# Mutating a nanobody at the surface of a DtxR-type domain

A tryptophan on an alpha helix was the most distinctive residue of the site, which also took in a glutamine-rich helix end, the loop after it and a pair of short strands. The target was an HTH dtxR-type domain-containing protein from Bacillota, and the binder was a nanobody.

Target sequence: MPLTSSMEDYLEAVLVLQQQKGYARCVDVAELLNVKKPSVSRAVKELSKKKCLLKKDDGTLSLTEQGWQIAQQIYEKHQFFTRQLIEAGVPHDIAAQDACRLEHVISETS

Starting nanobody: QVKLQQSGGGLVQPGGSLRLSCAASESISSINFWGWYRQAPGNQRELVATISSDGSTNYADSVKGRFTISRDNAKNTVYLQMNNLEPGDTAVYYCNLQAFDSDGIRENYWGQGTQVTVSS

Computed backbone of the complex, before any changes:
Amino acid sequence: MPLTSSMEDYLEAVLVLQQQKGYARCVDVAELLNVKKPSVSRAVKELSKKKCLLKKDDGTLSLTEQGWQIAQQIYEKHQFFTRQLIEAGVPHDIAAQDACRLEHVISETS
Amino acid sequence: QVKLQQSGGGLVQPGGSLRLSCAASESISSINFWGWYRQAPGNQRELVATISSDGSTNYADSVKGRFTISRDNAKNTVYLQMNNLEPGDTAVYYCNLQAFDSDGIRENYWGQGTQVTVSS
């Protein structure tokens, strides 16, 4: 069953946190995505059921190979659009925001 | 079980150079991610540099132009070349490896830490 765009954003958040900090916890995901902890808990449950991630005994989140592939694809699209907008003269913070919106539009039409 | 062994580090004068190394005890998956992090007393651990399996690198602004991350896939080793060191670079440096284990779970492995001290 395909993931929603918000579920894909959770997977990307875990990937980004692991790159930034070397670990990802639910509280870190909540902070990064600016969502409430119960929302993260529900997303982690759903993504675990779909075999995209798991919550380890130490409370950190780990991506499965399937979850990592989805997260990586979203991340690469985000980085690509961010670079295109920066090359067109958009300030870095605005480019990152607009790249995220473009990524979701393209996923819907594909 | 993958273990990371760090080497390098030590005491240097401002303007000096050091090279840190971090080796994995066994072969790792081809899709992997290496990072160097550092932690000074009283501070949170902060990202210094990363290198992805495709060769893409990223650096903290405070070290751009002075530090270079590289790797040797045949030796399962990552390096951090640190040039023009400053007292603000004083910290314990940790290497991190993210790679898939035999069950297809992406794991984080941490080295033991290496002290770098920049002092006259």

All structures and binding effects described here were model predictions, and experiments might show otherwise. Residues were numbered sequentially along each chain, without an antibody numbering scheme.

At the start, the nanobody's Ile31, Phe100 and Arg106 lay against target Trp68, while its CDR3 made backbone hydrogen bonds with target Leu63 and Glu65. Nanobody Phe33, Tyr37, Gln98, Asn108 and Trp110 met the target between Gln18 and Gly22. Each candidate carried one mutation and was compared with the reference, the best design up to that point.

## Phe33 to Tyr

For this binder, Phe33 to Tyr was predicted to hinder binding. Both rings at this CDR1 position rested on target Gln19, and nanobody Arg106 gained contact with target Leu63. The contacts did not explain the loss, although the added hydroxyl found no hydrogen-bond partner on the target. Phe33 was retained.

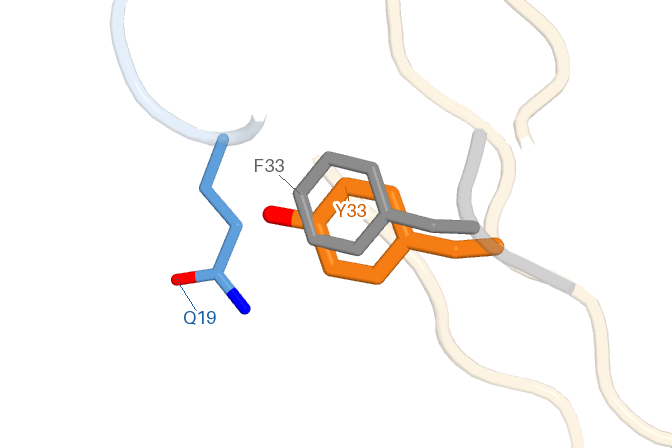
Phe33 to Tyr beside target Gln19, with the old side chain in gray, the new one in orange and target residues in blue. Each close-up shows one of several predicted models, with close polar atoms joined by dashes; the description keeps to bonds found in a majority of the models.

## Thr50 to Asn

The variant Thr50 to Asn showed a predicted loss of affinity. This CDR2 residue only grazed target Gln19, whether threonine or asparagine, so the interface offered no clear cause. The starting design remained the reference.

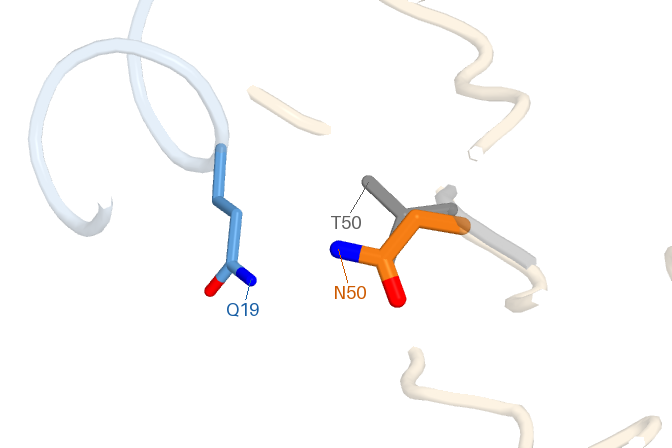
Thr50 to Asn near target Gln19.

## Phe100 to Val

Introducing Phe100 to Val was predicted to lower binding sharply. The CDR3 phenylalanine had packed against target Glu65 and Trp68, whereas the candidate could not be placed on the target with confidence. Valine is hydrophobic but probably lacked the reach and broad face of the ring. The mutation was discarded.

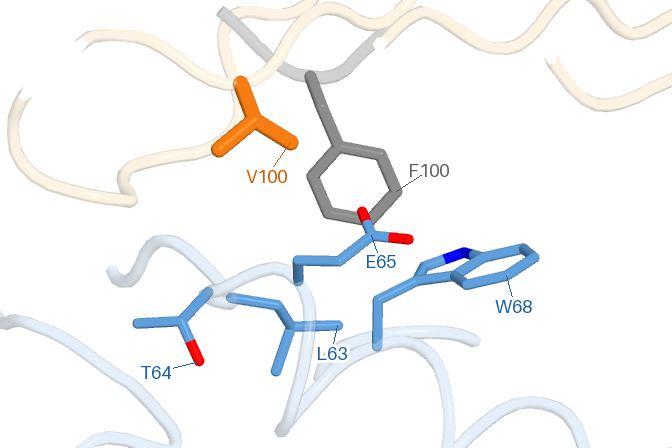
Phe100 to Val with target Leu63, Thr64, Glu65 and Trp68.

## Arg106 to Tyr

Predicted affinity after Arg106 to Tyr stood above that of the reference. The tyrosine, in CDR3, preserved the backbone hydrogen bond with target Leu63 and the contact with Trp68, and it also packed against Leu63. A rigid aromatic ring plausibly suited these nonpolar neighbours better than a flexible, charged chain. This candidate became the reference.

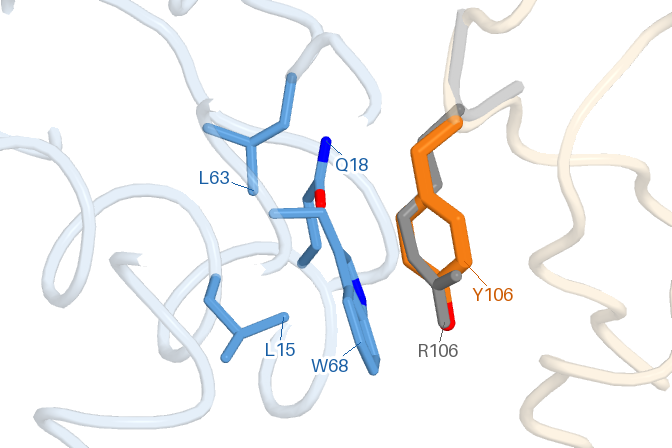
Arg106 to Tyr among target Leu15, Gln18, Leu63 and Trp68.

## Ile31 to Ser

Ile31 to Ser appeared to hurt predicted binding. The CDR1 residue still touched target Trp68, but a small polar side chain presumably offered the indole ring less nonpolar surface than isoleucine had. The reference kept Ile31.

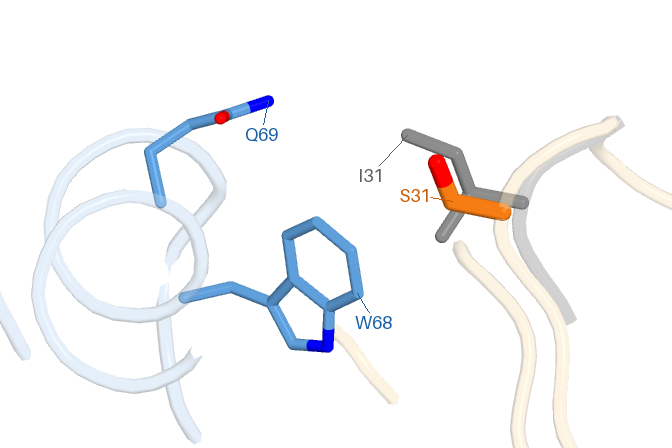
Ile31 to Ser beside target Trp68 and Gln69.

## Asn108 to Ser

In this nanobody, Asn108 to Ser was predicted to help binding. Both CDR3 side chains formed a hydrogen bond to the backbone of target Gly22. The differences lay in the framework, where Leu47 came to rest on target Gln20 and Trp110 on Lys21. Replacing asparagine may have let that face settle differently, though the cause was uncertain. Ser108 joined Tyr106 in the new reference.

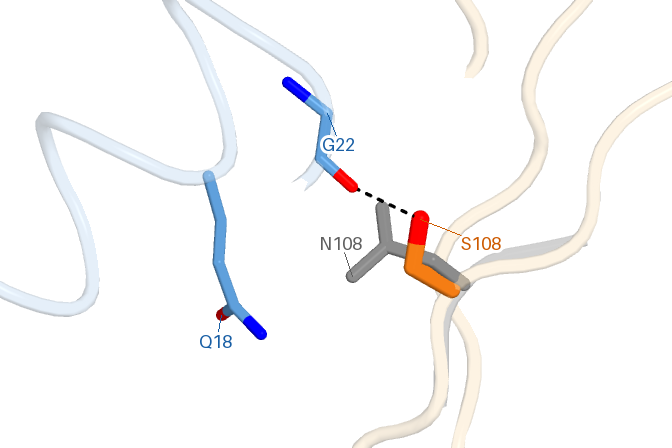
Asn108 to Ser with target Gln18 and Gly22.

## Gln98 to Glu

The Gln98 to Glu variant gave a large predicted loss of affinity. In CDR3, the glutamine had packed on target Gln18 and hydrogen-bonded to its backbone; with glutamate, no reliable binding arrangement emerged. Glutamate has nearly the same shape but carries a negative charge and normally cannot donate a hydrogen bond, a likely mismatch near the backbone carbonyls of a helix end. Gln98 stayed.

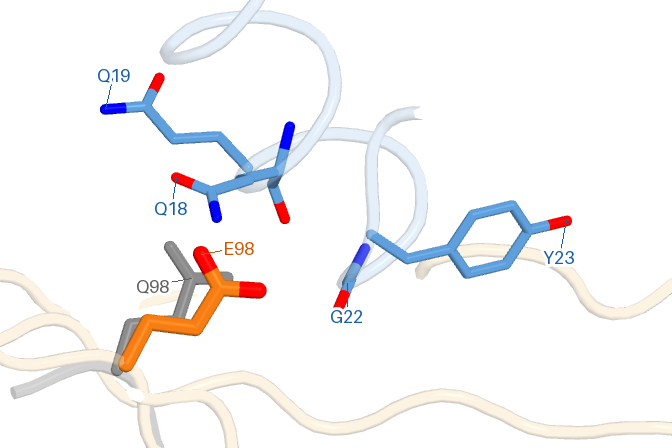
Gln98 to Glu, laid onto the earlier design's pose, with target Gln18, Gln19, Gly22 and Tyr23.

## Asn96 to Gln

Introducing Asn96 to Gln lowered predicted binding greatly. Asparagine, at the base of CDR3, had hardly reached target Gly22. The longer glutamine packed against it, but nanobody Leu47 and Trp110 lost their respective contacts with target Gln20 and Lys21. The extra methylene may have propped the framework away from the loop. The reference was unchanged.

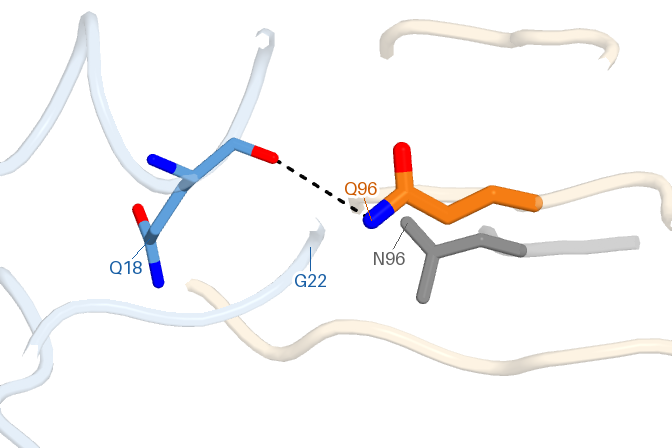
Asn96 to Gln near target Gln18 and Gly22.

## Phe100 to Val, with Tyr106 and Ser108

Predicted affinity after Phe100 to Val, now made alongside Tyr106 and Ser108, stood far below that of the reference. Once the ring against target Glu65 and Trp68 was removed, the position of the nanobody again became uncertain. The retained mutations evidently could not compensate, and Phe100 was kept.

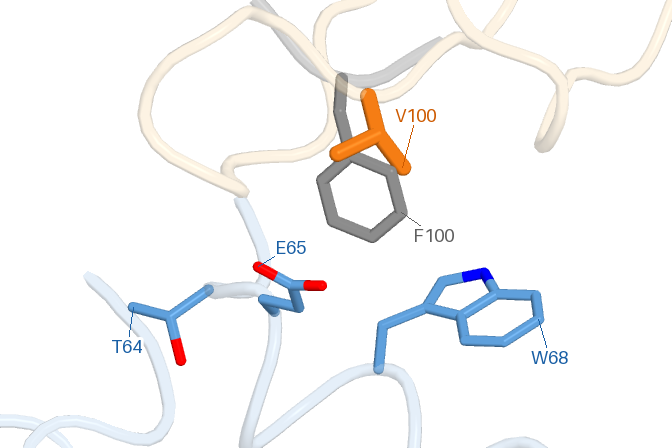
Phe100 to Val, laid onto the earlier design's pose, with target Thr64, Glu65 and Trp68.

## Gly104 to Gln

Gly104 to Gln seemed binding-neutral in the predictions. This CDR3 position bonded to target Glu65 from backbone to backbone, an interaction that glutamine maintained without adding any of its own. The loop apparently tolerated a side chain here but gained nothing from this one, and glycine remained.

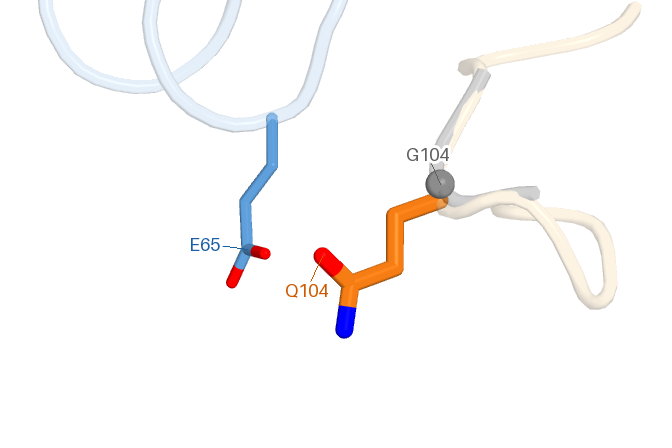
Gly104 to Gln beside target Glu65.

## Ile31 to Val

For this binder, Ile31 to Val was predicted to be about neutral. Valine packed on target Trp68 as isoleucine had. Together with the serine result, this suggested that a branched, nonpolar side chain mattered more than its exact length. The mutation was not carried forward.

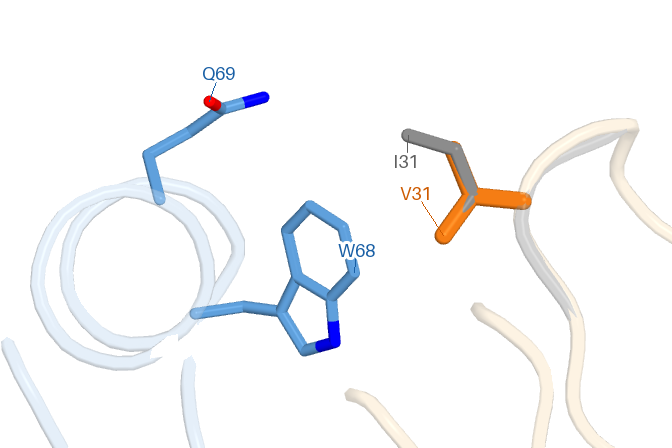
Ile31 to Val beside target Trp68 and Gln69.

## Ser108 to Gly

The variant Ser108 to Gly showed approximate parity in predicted affinity. Glycine made no stable contact with the target, and nanobody Leu47 left target Gln20. However, nanobody Gln98 moved its hydrogen bond from the backbone of target Gln18 to that of Gly22, and Glu107 gained one to target Ser62. These rearrangements may have offset the losses. Ser108 stayed in the reference.

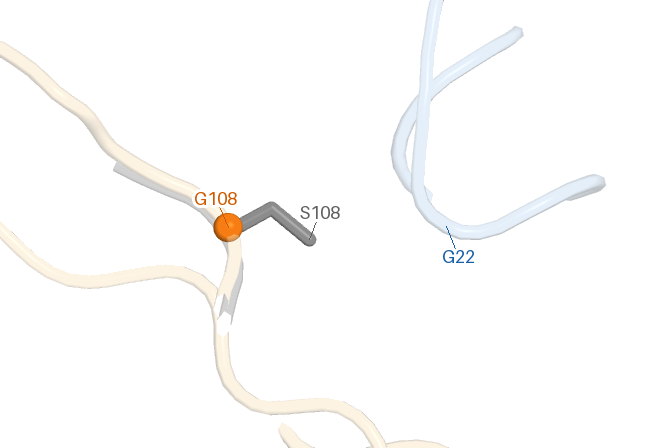
Ser108 to Gly near target Gly22.

## Phe33 to Thr

Introducing Phe33 to Thr was expected to lower binding to the target. Threonine did not hold the contact with target Gln19, and nanobody Leu47 also parted from target Gln20. Since tyrosine had fared worse too, the position seemed to favor a ring long enough to reach Gln19 but without a polar tip. Phe33 was again retained.

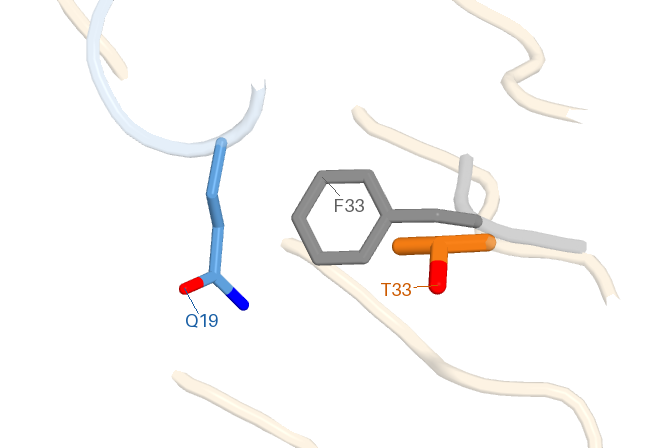
Phe33 to Thr beside target Gln19.

## Tyr106 to Gln

Predicted affinity after Tyr106 to Gln fell below that of the reference. Glutamine still packed on target Leu63 but no longer on Trp68. Its side chain hydrogen-bonded to target Gln18 and the Leu63 backbone, while its own backbone turned from Leu63 to target Lys56 and Ser62.

The changes spread through the nanobody. Asn32 replaced Ile31 against target Trp68, and Gln98 lost its hold on target Gln18, which Phe33 and Tyr37 now contacted. The new polar bonds apparently did not repay the loss of aromatic packing and backbone pairing, so Tyr106 was kept.

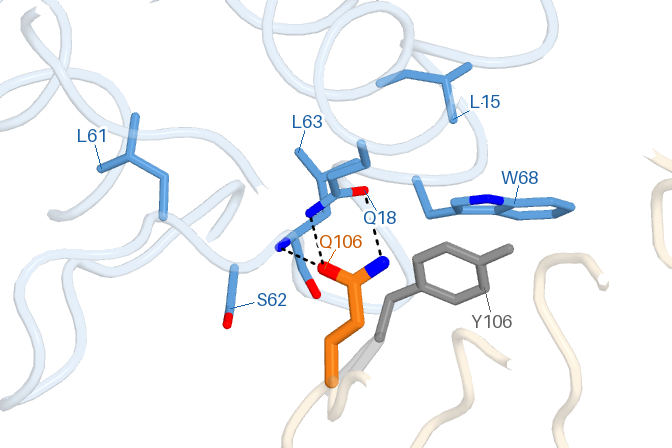
Tyr106 to Gln among target Leu15, Gln18, Leu61, Ser62, Leu63 and Trp68.

## Ser108 to Ile

Ser108 to Ile appeared to leave predicted binding about where it was. Isoleucine exchanged the hydrogen bond to the target Gly22 backbone for packing on Gln18 and Gly22. Because serine, glycine and isoleucine performed alike, neither that bond nor small size could by itself explain the earlier gain over asparagine. The reference retained serine.

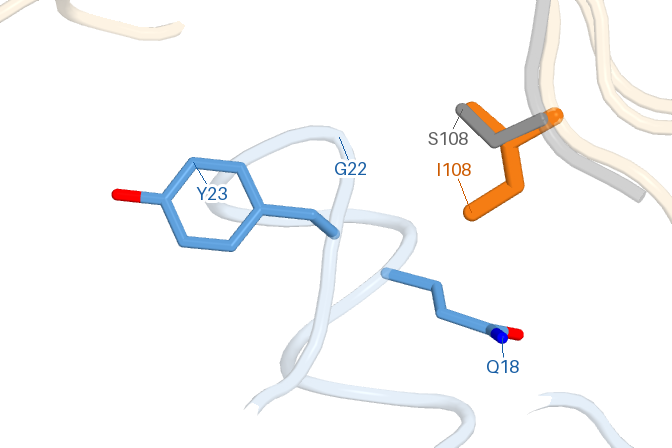
Ser108 to Ile with target Gln18, Gly22 and Tyr23.

## Phe100 to His

For this binder, Phe100 to His was predicted to hinder binding severely. Histidine touched target Trp68 but not Glu65, and nanobody Leu47 lost contact with target Gln20. A smaller, more polar ring was evidently insufficient. Read with the valine candidates, this pointed to a need for both size and hydrophobicity, and Phe100 remained.

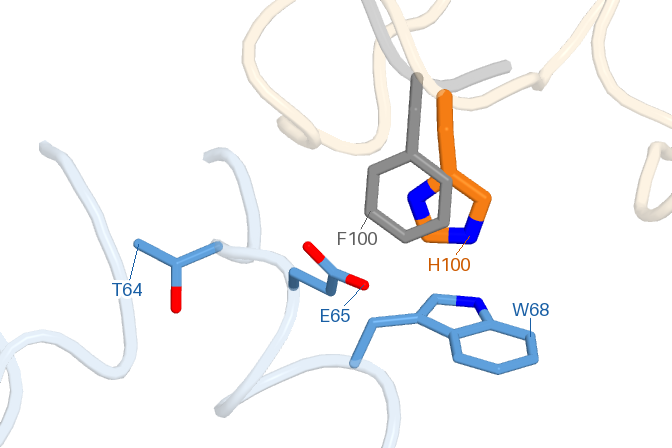
Phe100 to His with target Thr64, Glu65 and Trp68.

## The resulting design

The best design carried Arg106 to Tyr and Asn108 to Ser. Its predicted binding was far better than that of the starting nanobody, and its interface was modelled with confidence.

Final nanobody: QVKLQQSGGGLVQPGGSLRLSCAASESISSINFWGWYRQAPGNQRELVATISSDGSTNYADSVKGRFTISRDNAKNTVYLQMNNLEPGDTAVYYCNLQAFDSDGIYESYWGQGTQVTVSS

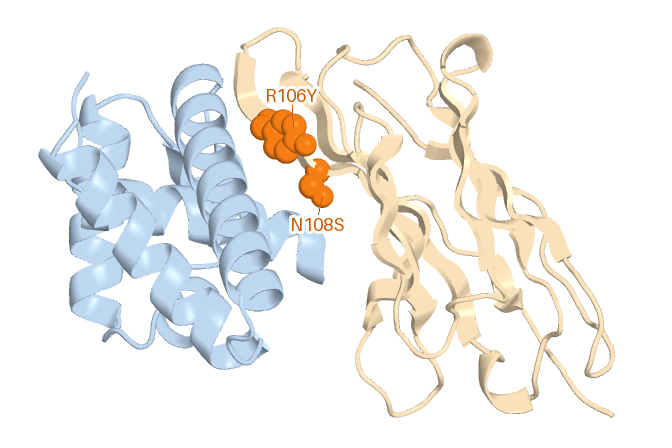
The whole final complex, with the target in pale blue, the nanobody in pale orange and the side chains of Tyr106 and Ser108 as orange spheres.

## What the target favored

Above all, the predictions favored nonpolar packing around target Trp68. On the nanobody, this meant phenylalanine at position 100, tyrosine at 106 reaching across to target Leu63, and isoleucine or valine at 31. CDR3 paired its backbone with target Leu63 and Glu65, and position 104 accepted either glycine or glutamine. Nanobody Ile105 packed on target Leu54 and Thr64, and Glu107 formed a salt bridge with Lys56, but neither was tested by mutation.

Along target Gln18 to Gly22, the predictions favored a neutral hydrogen-bond donor at nanobody position 98, phenylalanine at 33 and the shorter amide, asparagine, at 96. Threonine was preferred to asparagine at 50, while serine, glycine and isoleucine served about equally at 108. Framework residues Tyr37, Leu47 and Trp110 completed this face, also untested.

The changes to avoid, according to the predictions, were a smaller side chain at nanobody position 100, a negative charge at 98, extra length at 96, and small or flexible polar replacements for the side chains covering target Trp68.